# Nanobody mutations against ribosomal RNA small subunit methyltransferase D

The target is ribosomal RNA small subunit methyltransferase D from Chromatiales.

Target sequence: MPSTPKGRSPARGEQVRIIGGEWRSRRLRFPPARDLRPTPDRVRETLFNWLGQDLAGWRVLDLFAGSGVLGIEALSRGAAWVGFVERSARVARSLEENLARLDAPAERFTIWAMNARHWWSSPPQRFEGPIDLVFLDPPFRQPELLQEALDALAEAPWLAEDARVFVEGGAPESLRLPERFVVSRETRAGESRSLLLDRAG

Starting nanobody, numbered sequentially: QWQLVESGGGLVQAGGSLRLSCTASGFTFNIRAFGWYRQTAGNEREWVAFINIRGNTIYADSVKGRFTISRDNAKNTVYLQMNSLKPEDTAVYYCAAWVVGIRGKFHWGQGTPVTVSS

Computed backbone of the complex, before any changes:
């Protein structure tokens, strides 16, 4: 047992817990990385309260997966399938290991170790659309990537017409929402602003 | 009960053309989007083209410039015009549809075989 407070120690990697659903209280492990931070518990609680507690039938894309906590939370709450896109092969392997420890059925997820920009430009051929929910949680220092992703999603034929998009953090004042999206929910956690977007009619 | 019925497959020489169609019959729900997939023996199905209700399309790299997806919303029908066919386009082609308000549920046709001979 540790004899000191360990709030920032990366010695054994980082852990985050699943808040609700089938895997509630289970813990996920991920390697320490400068740009890898899990979505805070409070933000995840708020998001899934907005979405509802049961995501049965939803097809979800965690486009900047990182630890995968958002996509895994969606699976825990009944999502039919989650696609995880993560550019780091090492982080993607850690994500695969977490899903294996949870005994997640292989047909309920796909992990792609690839660049998100390449993914939305030319989705992998095994991809089965449409997508009902997208998580956009790019690294803090890349607000241009967030803008590019939103622009691509606005015109994507594989995004359902009633899809929702969750944007975590970034610089909301500089973010220009495509005409096809409207903000339906908003919350703040520290310096971050998170948005739930709906498709505009 | 409703179903998706593909037609238009067959044998064609390399460089030739085929037009596939797929009609949703016995169903009154709006079809929001259609996709065409294809499958060769021993492999998973792969997407070829998608079209949503607004007419936005995307194509797999292997077929861009040769295939065109279109839809007739009044007939609940989707089409795939396949030009400049190559032997590697040989596969069973499936249409898929999804419906407003039913998340995560694809409806598949039974498939129509396409054989491209050299």
């Amino acid at each position: 047992m540790p004899s000191t407070p360990k709030g920032r120690s990366p010695a054994r990697g980082e852990q985050v817990r699943i808040i609700g659903g089938e895997w509630r209280s289970r813990r996920l492990r991920f390697p320490p990385a400068r740009d890898l931070r899990p979505t805070p518990d409070r933000v995840r609680e708020t998001l899934f309260n907005w979405l509802g507690q049961d995501l049965a039938g939803w097809r979800v894309l965690d486009l900047f997966a990182g630890s995968g906590v958002l996509g895994i939370e969606a699976l825990s709450r009944g999502a039919a399938w989650v696609g995880f896109v993560e550019r780091s092969a090492r982080v993607a392997r850690s994500l695969e290991e977490n899903l294996a420890r949870l005994d997640a059925p292989a047909e309920r997820f796909t992990i792609w170790a690839m660049n998100a920009r390449h993914w939305w430009s030319s989705p992998p051929q095994r991809f089965e659309g449409p997508i009902d929910l997208v998580f956009l949680d790019p690294p803090f220092r890349q607000p241009e990537l967030l803008q590019e992703a939103l622009d691509a999603l606005a015109e994507a034929p594989w995004l359902a017409e009633d899809a929702r998009v969750f944007v975590e953090g970034g610089a909301p004042e500089s973010l220009r929402l495509p005409e096809r999206f409207v903000v339906s929910r908003e919350t703040r956690a520290g310096e971050s602003r998170s948005l739930l977007l709906d498709r505009a009619g | 009960q409703w179903q998706l019925v593909e037609s238009g497959g067959g044998l064609v020489q390399a460089g030739g053309s085929l037009r596939l169609s797929c009609t949703a019959s016995g169903f009154t729900f709006n079809i929001r989007a259609f996709g065409w997939y294809r499958q060769t023996a021993g492999n998973e199905r792969e997407w070829v083209a998608f079209i949503n209700i607004r007419g936005n399309t995307i194509y797999a790299d292997s077929v861009k410039g040769r295939f065109t997806i279109s839809r007739d919303n009044a007939k609940n029908t989707v089409y795939l015009q396949m030009n400049s066919l190559k032997p590697e386009d040989t596969a069973v082609y499936y249409c898929a549809a999804w419906v407003v308000g039913i998340r995560g549920k694809f409806h598949w046709g039974q498939g129509t075989p396409v054989t491209v001979s050299s």

All structures and binding outcomes here are computed predictions, not experimental measurements.

## Round 1: Arg32→Asn, Arg103→Gly

Q: What happens to binding in this variant?

A: It is predicted to go down. The binder loses positive charges in its CDR1 and CDR3 loops, but neither it nor the starting design docks reliably, so contacts cannot explain the drop.

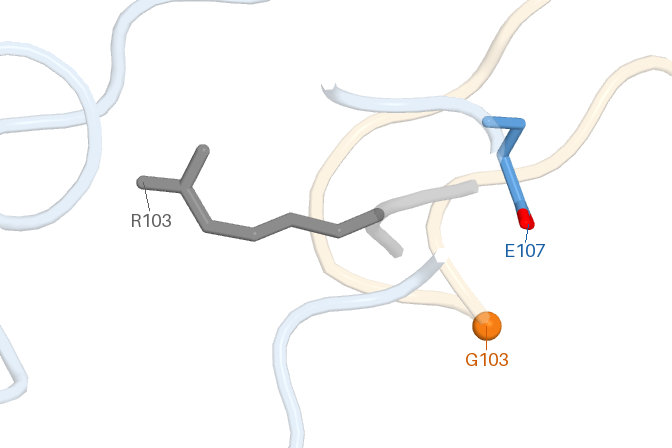
Arg103→Gly is shown with target Glu107 (old side chain gray, new residue orange, target blue). In every panel, a dashed line is a polar contact in that particular model; some don't hold up in repeat predictions, and the text doesn't count them.

## Round 2: Ile53→Asn, Arg103→Ile, Gly104→Asn

Q: Would you expect these mutations to help the binder engage?

A: No, they are expected to hinder it. CDR2 becomes more polar, while CDR3 loses a charge and a flexible glycine. The binder's placement stays uncertain.

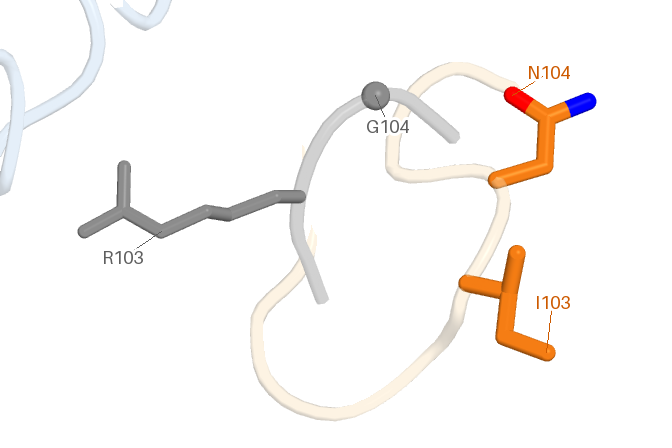
Arg103→Ile and Gly104→Asn are shown, with no target residue near enough to draw.

## Round 3: Asn52→Gln, Arg54→Ile

Q: Is this a gain-of-affinity pair?

A: No, predicted affinity falls below the starting design's. CDR2 gets a longer amide and trades a charge for a hydrophobic group, with no dependable contacts to interpret.

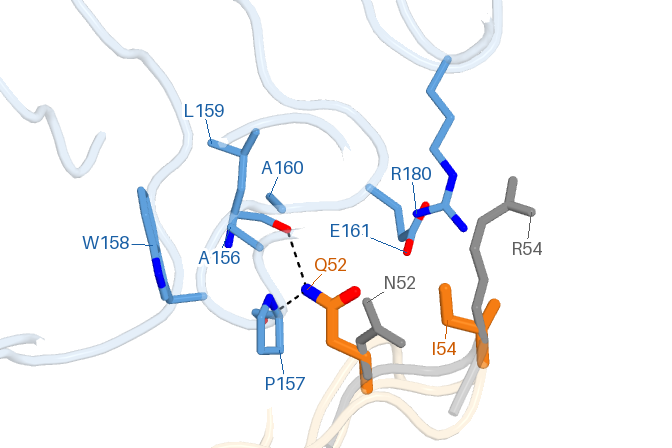
Asn52→Gln and Arg54→Ile appear with target Ala156 through Glu161 and Arg180.

## Round 4: Ile58→Val, Trp98→Asn, Arg103→Phe

Q: How does binding respond?

A: It is predicted to weaken. A CDR2 side chain shortens, and CDR3 loses one aromatic residue while gaining another. No trustworthy arrangement emerges.

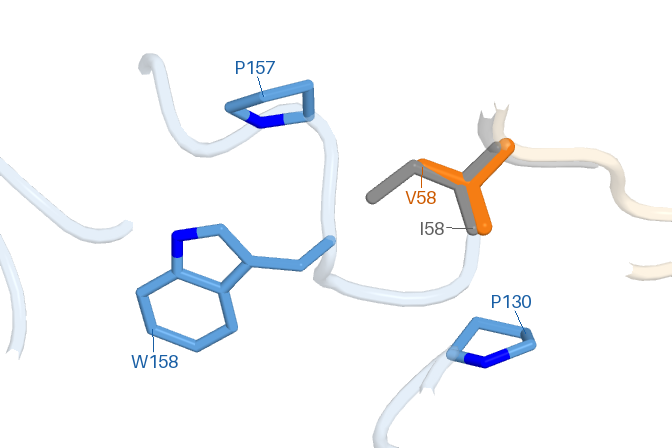
Ile58→Val appears with target Pro130, Pro157 and Trp158.

## Round 5: Arg54→Glu, Thr57→Met, Arg103→Asp

Q: Should these mutations help engagement?

A: No, modelled engagement declines. Charges flip to negative in CDR2 and CDR3, but without a settled position, repulsion is only a guess.

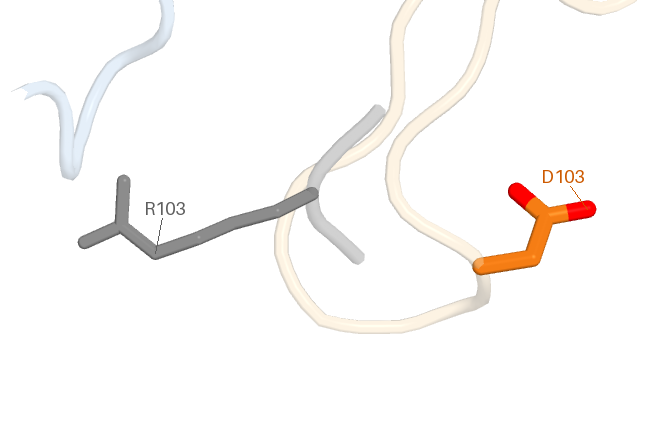
Arg103→Asp is shown, with no target residue in drawing range.

## Round 6: Trp98→Phe

Q: Is this a gain-of-affinity mutation?

A: No, it reduces predicted affinity. Tryptophan's larger ring or hydrogen-bond donor may matter in CDR3, though the docking is too uncertain to tell.

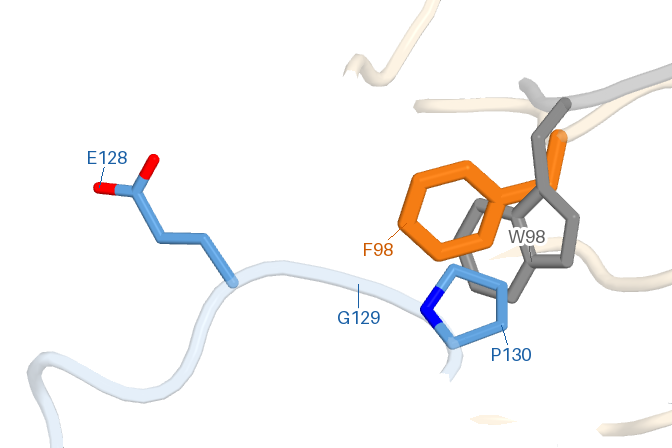
Trp98→Phe appears with target Glu128, Gly129 and Pro130.

## Round 7: Arg32→Asn, Arg103→Ser

Q: What happens to binding with this pair?

A: It is expected to drop. As in round 1, the binder gives up both arginines and finds no convincing site.

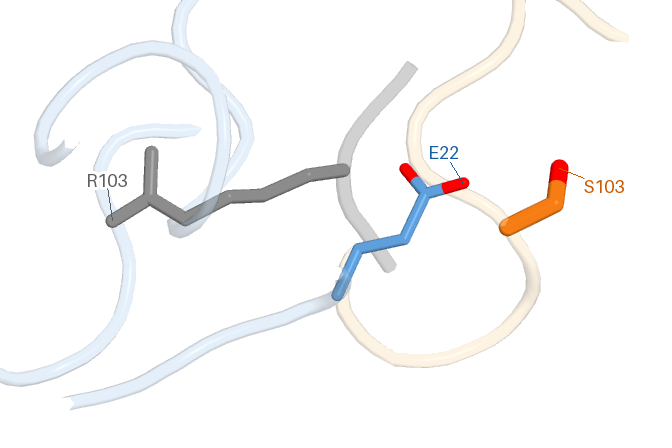
Arg103→Ser appears with target Glu22.

## Round 8: Ile53→Val, Ile58→Thr, Gly101→Glu

Q: Would you expect this combination to help?

A: No, it is predicted to hinder binding. CDR2 loses hydrophobic bulk and CDR3 gains an acid, with contacts still unresolved. The starting nanobody remains the best design so far.

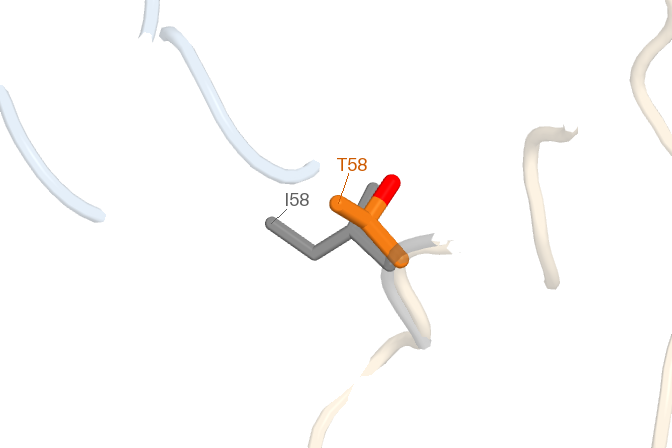
Ile58→Thr is shown, with no target residue close enough to include.

## Round 9: Phe50→Ile, Phe106→Met

Q: Does this pair raise affinity?

A: Yes, predicted affinity improves, and both mutations carry forward. The binder now has a defined position: its Ile50 in CDR2 rests against target Pro157, and its Met106 in CDR3 lies along target Glu128, Gly129 and Pro130. Aliphatic side chains suit nonpolar proline rings, but neither mutation can be credited alone.

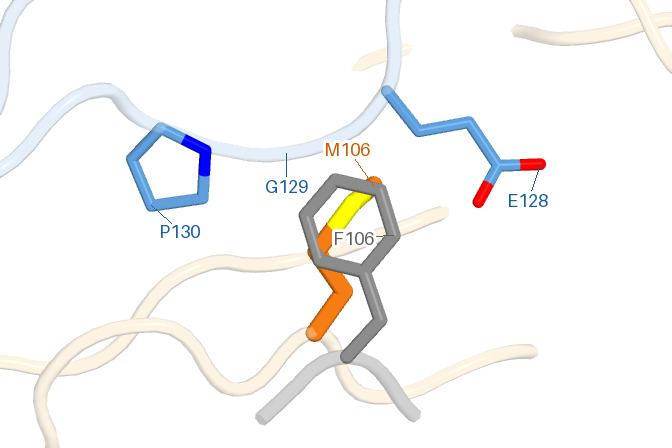
Phe106→Met appears with target Glu128, Gly129 and Pro130.

## Round 10: Asn52→Phe, Gly101→Lys, Arg103→His

Q: What happens to binding here?

A: It is predicted to fall sharply, and reliable docking is lost. Previously, binder Asn52 met target Pro157, and binder Gly101 grazed target Asp162. Binder Arg103 lay against target Trp58 and formed salt bridges with Asp132 and Asp162. Added bulk or lost charge pairing could be responsible.

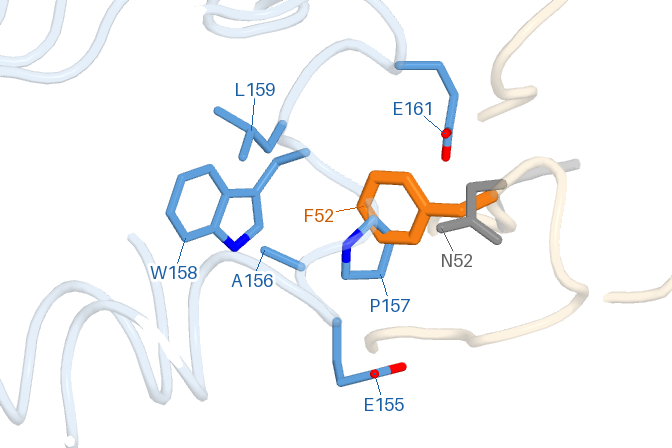
Asn52→Phe appears with target Glu155, Pro157, Trp158 and Glu161.

## Round 11: Arg32→Tyr, Asn52→Tyr, Arg103→Lys

Q: Should this set help the binder engage?

A: No, predicted binding is far weaker, with no dependable placement. Tyrosine cannot keep binder Arg32's salt bridge to target Asp162, and binder Tyr52 may crowd target Pro157. Lysine keeps the charge at 103 but lacks arginine's broad hydrogen-bonding group.

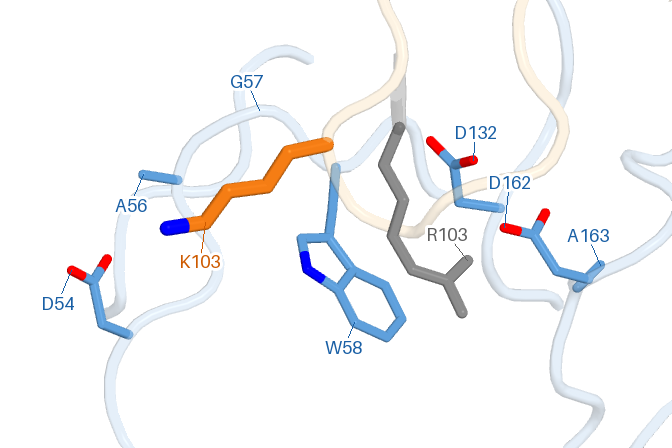
Arg103→Lys appears with target Trp58, Asp132 and Asp162.

## Round 12: Ile31→Thr, Asn52→Gly, Ile53→Arg

Q: Is this a gain-of-affinity combination?

A: Yes, predicted affinity improves greatly, making this the best design so far. Binder Arg53 keeps isoleucine's contact with target Glu161 and adds a salt bridge. Binder Thr31 newly brushes that glutamate, while Gly52 only skims target Pro157.

Elsewhere, binder Arg54 pairs with target Glu155 as binder Asn56 loses its hydrogen bond there. Framework Ala60 and Ser62 reach target Gln125, and binder Met106 leaves target Glu128. Better charge matching plausibly contributes.

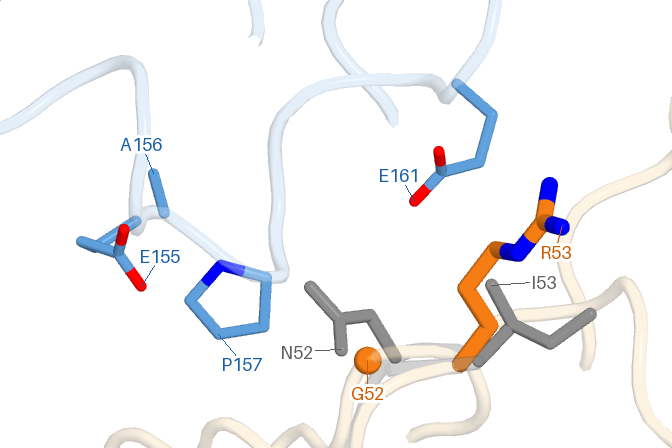
Asn52→Gly and Ile53→Arg appear with target Glu155, Pro157 and Glu161.

## Round 13: Ile50→Phe, Arg53→Ser, Arg103→Pro

Q: What happens to binding in this variant?

A: It is predicted to go up, and all three mutations are kept. Where binder Ile50 met only target Pro157, phenylalanine also reaches Phe127 and Trp158. Binder Ser53 lets go of target Glu161, and binder Pro103 retains only target Trp58, giving up bonds to Asp132 and Asp162 but ending a like-charge approach to Arg164. Binder Trp98, Met106 and Trp108 also lose some contact. Broader aromatic packing may outweigh these losses.

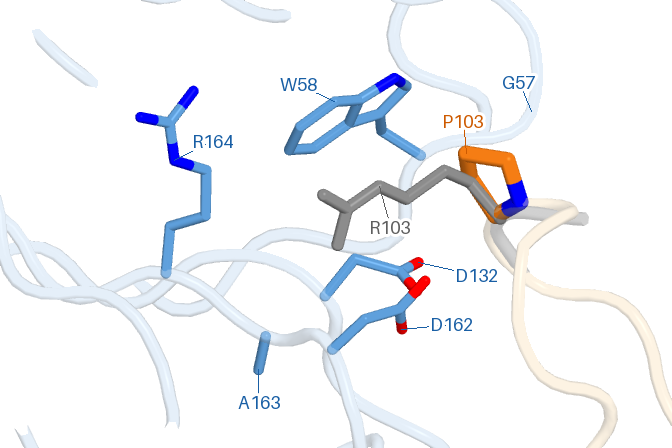
Arg103→Pro appears with target Trp58, Asp132, Asp162 and Arg164.

## Round 14: Ile58→Ala, Val99→Pro, Met106→Pro

Q: Would you expect these mutations to help?

A: No, they are expected to hinder binding severely. Binder Ile58 sat against target Pro123, Pro157 and Trp158, whereas alanine only grazes the latter two. Binder Pro106 loses target Pro130, and position 99 has no stable contact either way. The binder shifts, and its Trp47 loses hydrogen bonds to the target backbone from Pro123 to Gln125. Lost packing and proline strain are possible causes.

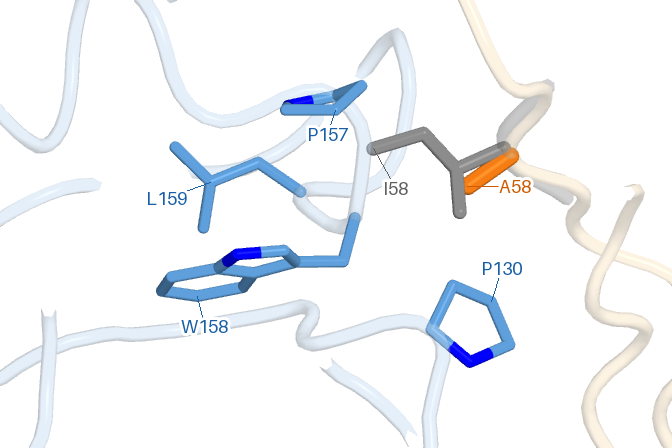
Ile58→Ala appears with target Pro130, Pro157 and Trp158.

## Round 15: Gly101→Ser

Q: Does this mutation increase affinity?

A: No, predicted affinity drops steeply. Binder Gly101 hydrogen-bonds through its backbone to target Asp162, but serine makes no lasting contact. Binder Trp98 also loses target Trp158. The loop may need a backbone shape that glycine adopts most easily, consistent with the poorer variants containing Glu101 or Lys101.

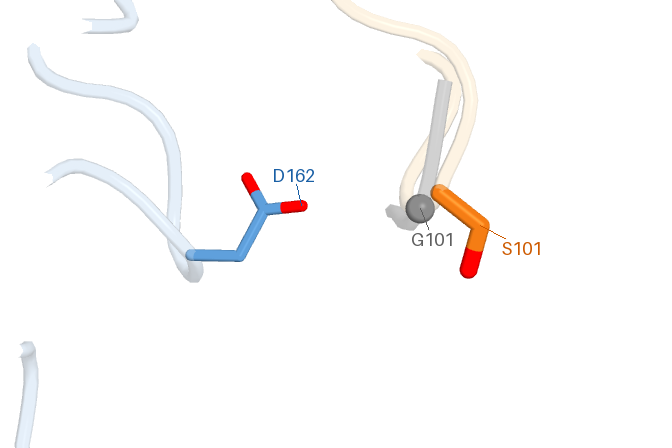
Gly101→Ser appears with target Asp162.

## Round 16: Thr31→Ile, Pro103→Arg, Met106→Leu

Q: How does binding change?

A: It is predicted to fall a long way. Binder Arg103 regains salt bridges to target Asp132 and Asp162, and binder Leu106 extends from target Pro130 to Glu128 and Gly129. However, binder Ile31 leaves target Glu161, Gly101 loses its bond to target Asp162, and Ala60 and Ser62 release target Gln125. The added contacts apparently do not compensate.

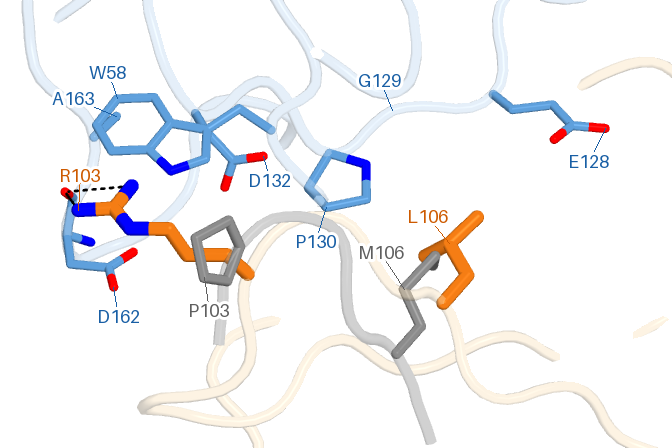
Pro103→Arg and Met106→Leu appear with target Trp58, Pro130, Asp132 and Asp162.

## Round 17: Met106→Val

Q: Should this mutation help engagement?

A: Yes, it is predicted to help, and it carries forward. Both side chains touch target Pro130, and binder Trp98 loses target Trp158, so contacts do not explain the gain. Compact, branched valine might steady CDR3.

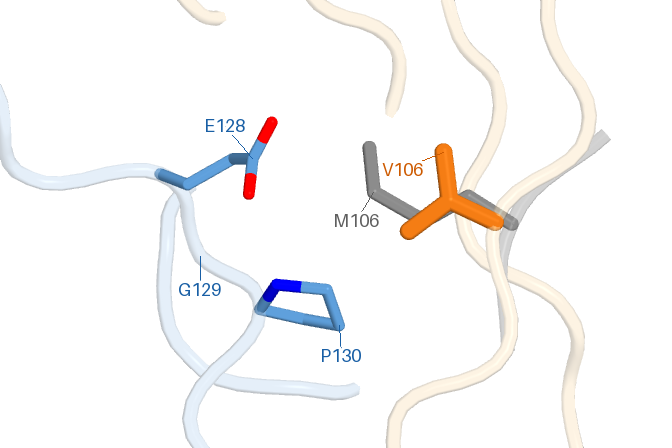
Met106→Val appears with target Glu128, Gly129 and Pro130.

## Round 18: Thr57→Val, Gly101→Asp, Gly104→Phe

Q: Is this a gain-of-affinity set?

A: No, predicted affinity plunges and placement becomes uncertain. Binder Thr57 only brushed target Pro157, but the backbones of binder Gly101 and Gly104 hydrogen-bonded to target Asp162 and Asp132, respectively. New side chains may distort that loop, and binder Asp101 may repel target Asp162.

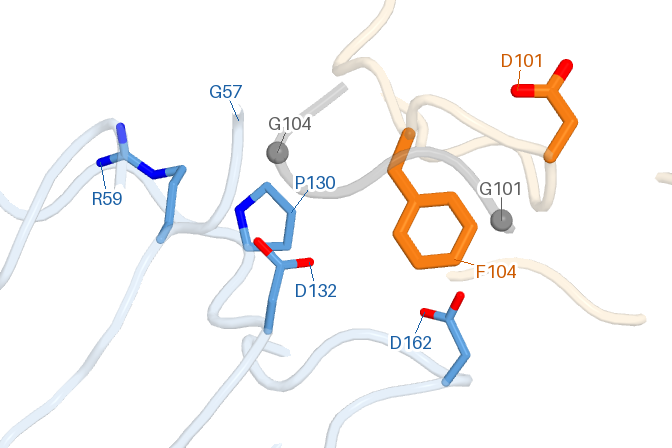
Gly104→Phe and Gly101→Asp appear with target Arg59, Pro130, Asp132 and Asp162.

## What this target wants from a binder

The round 17 design ranks best overall, with far better predicted binding than the start. It carries Ile31→Thr, Asn52→Gly, Ile53→Ser, Arg103→Pro and Phe106→Val.

Final sequence: QWQLVESGGGLVQAGGSLRLSCTASGFTFNTRAFGWYRQTAGNEREWVAFIGSRGNTIYADSVKGRFTISRDNAKNTVYLQMNSLKPEDTAVYYCAAWVVGIPGKVHWGQGTPVTVSS

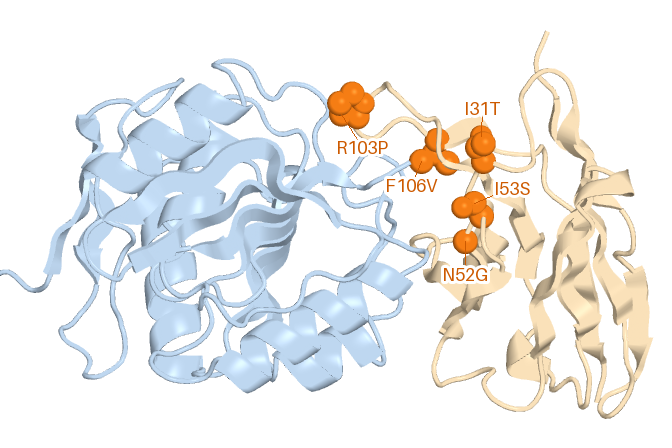
The whole complex shows the target in pale blue and the binder in pale orange, with changed side chains as orange spheres.

The predictions favor hydrophobic side chains against the target's proline-rich loops. In CDR2, aromatic Phe50 meets target Phe127, Pro157 and Trp158, while branched Ile58 covers target Pro123 and Pro157. In CDR3, large Trp98 and compact Val106 share target Pro130, and Pro103 meets target Trp58. Glycines at binder positions 101 and 104 offer backbone hydrogen bonds to target Asp162 and Asp132.

The modelled interface also uses the binder's framework. Trp47 bonds to the target backbone from Pro123 to Gln125, polar Asp61 and Ser62 bond to target Ser122 and Gln125, and Tyr37, Trp108 and positively charged Arg45 surround target Glu128.

Single mutations argue against serine at binder position 101 and phenylalanine at 98. Less directly, combined mutations disfavor bulk at 52 or 104 and smaller residues at 58. Although the site is acidic, the predictions appear to favor preserving packing and backbone hydrogen bonds over adding salt bridges at their expense.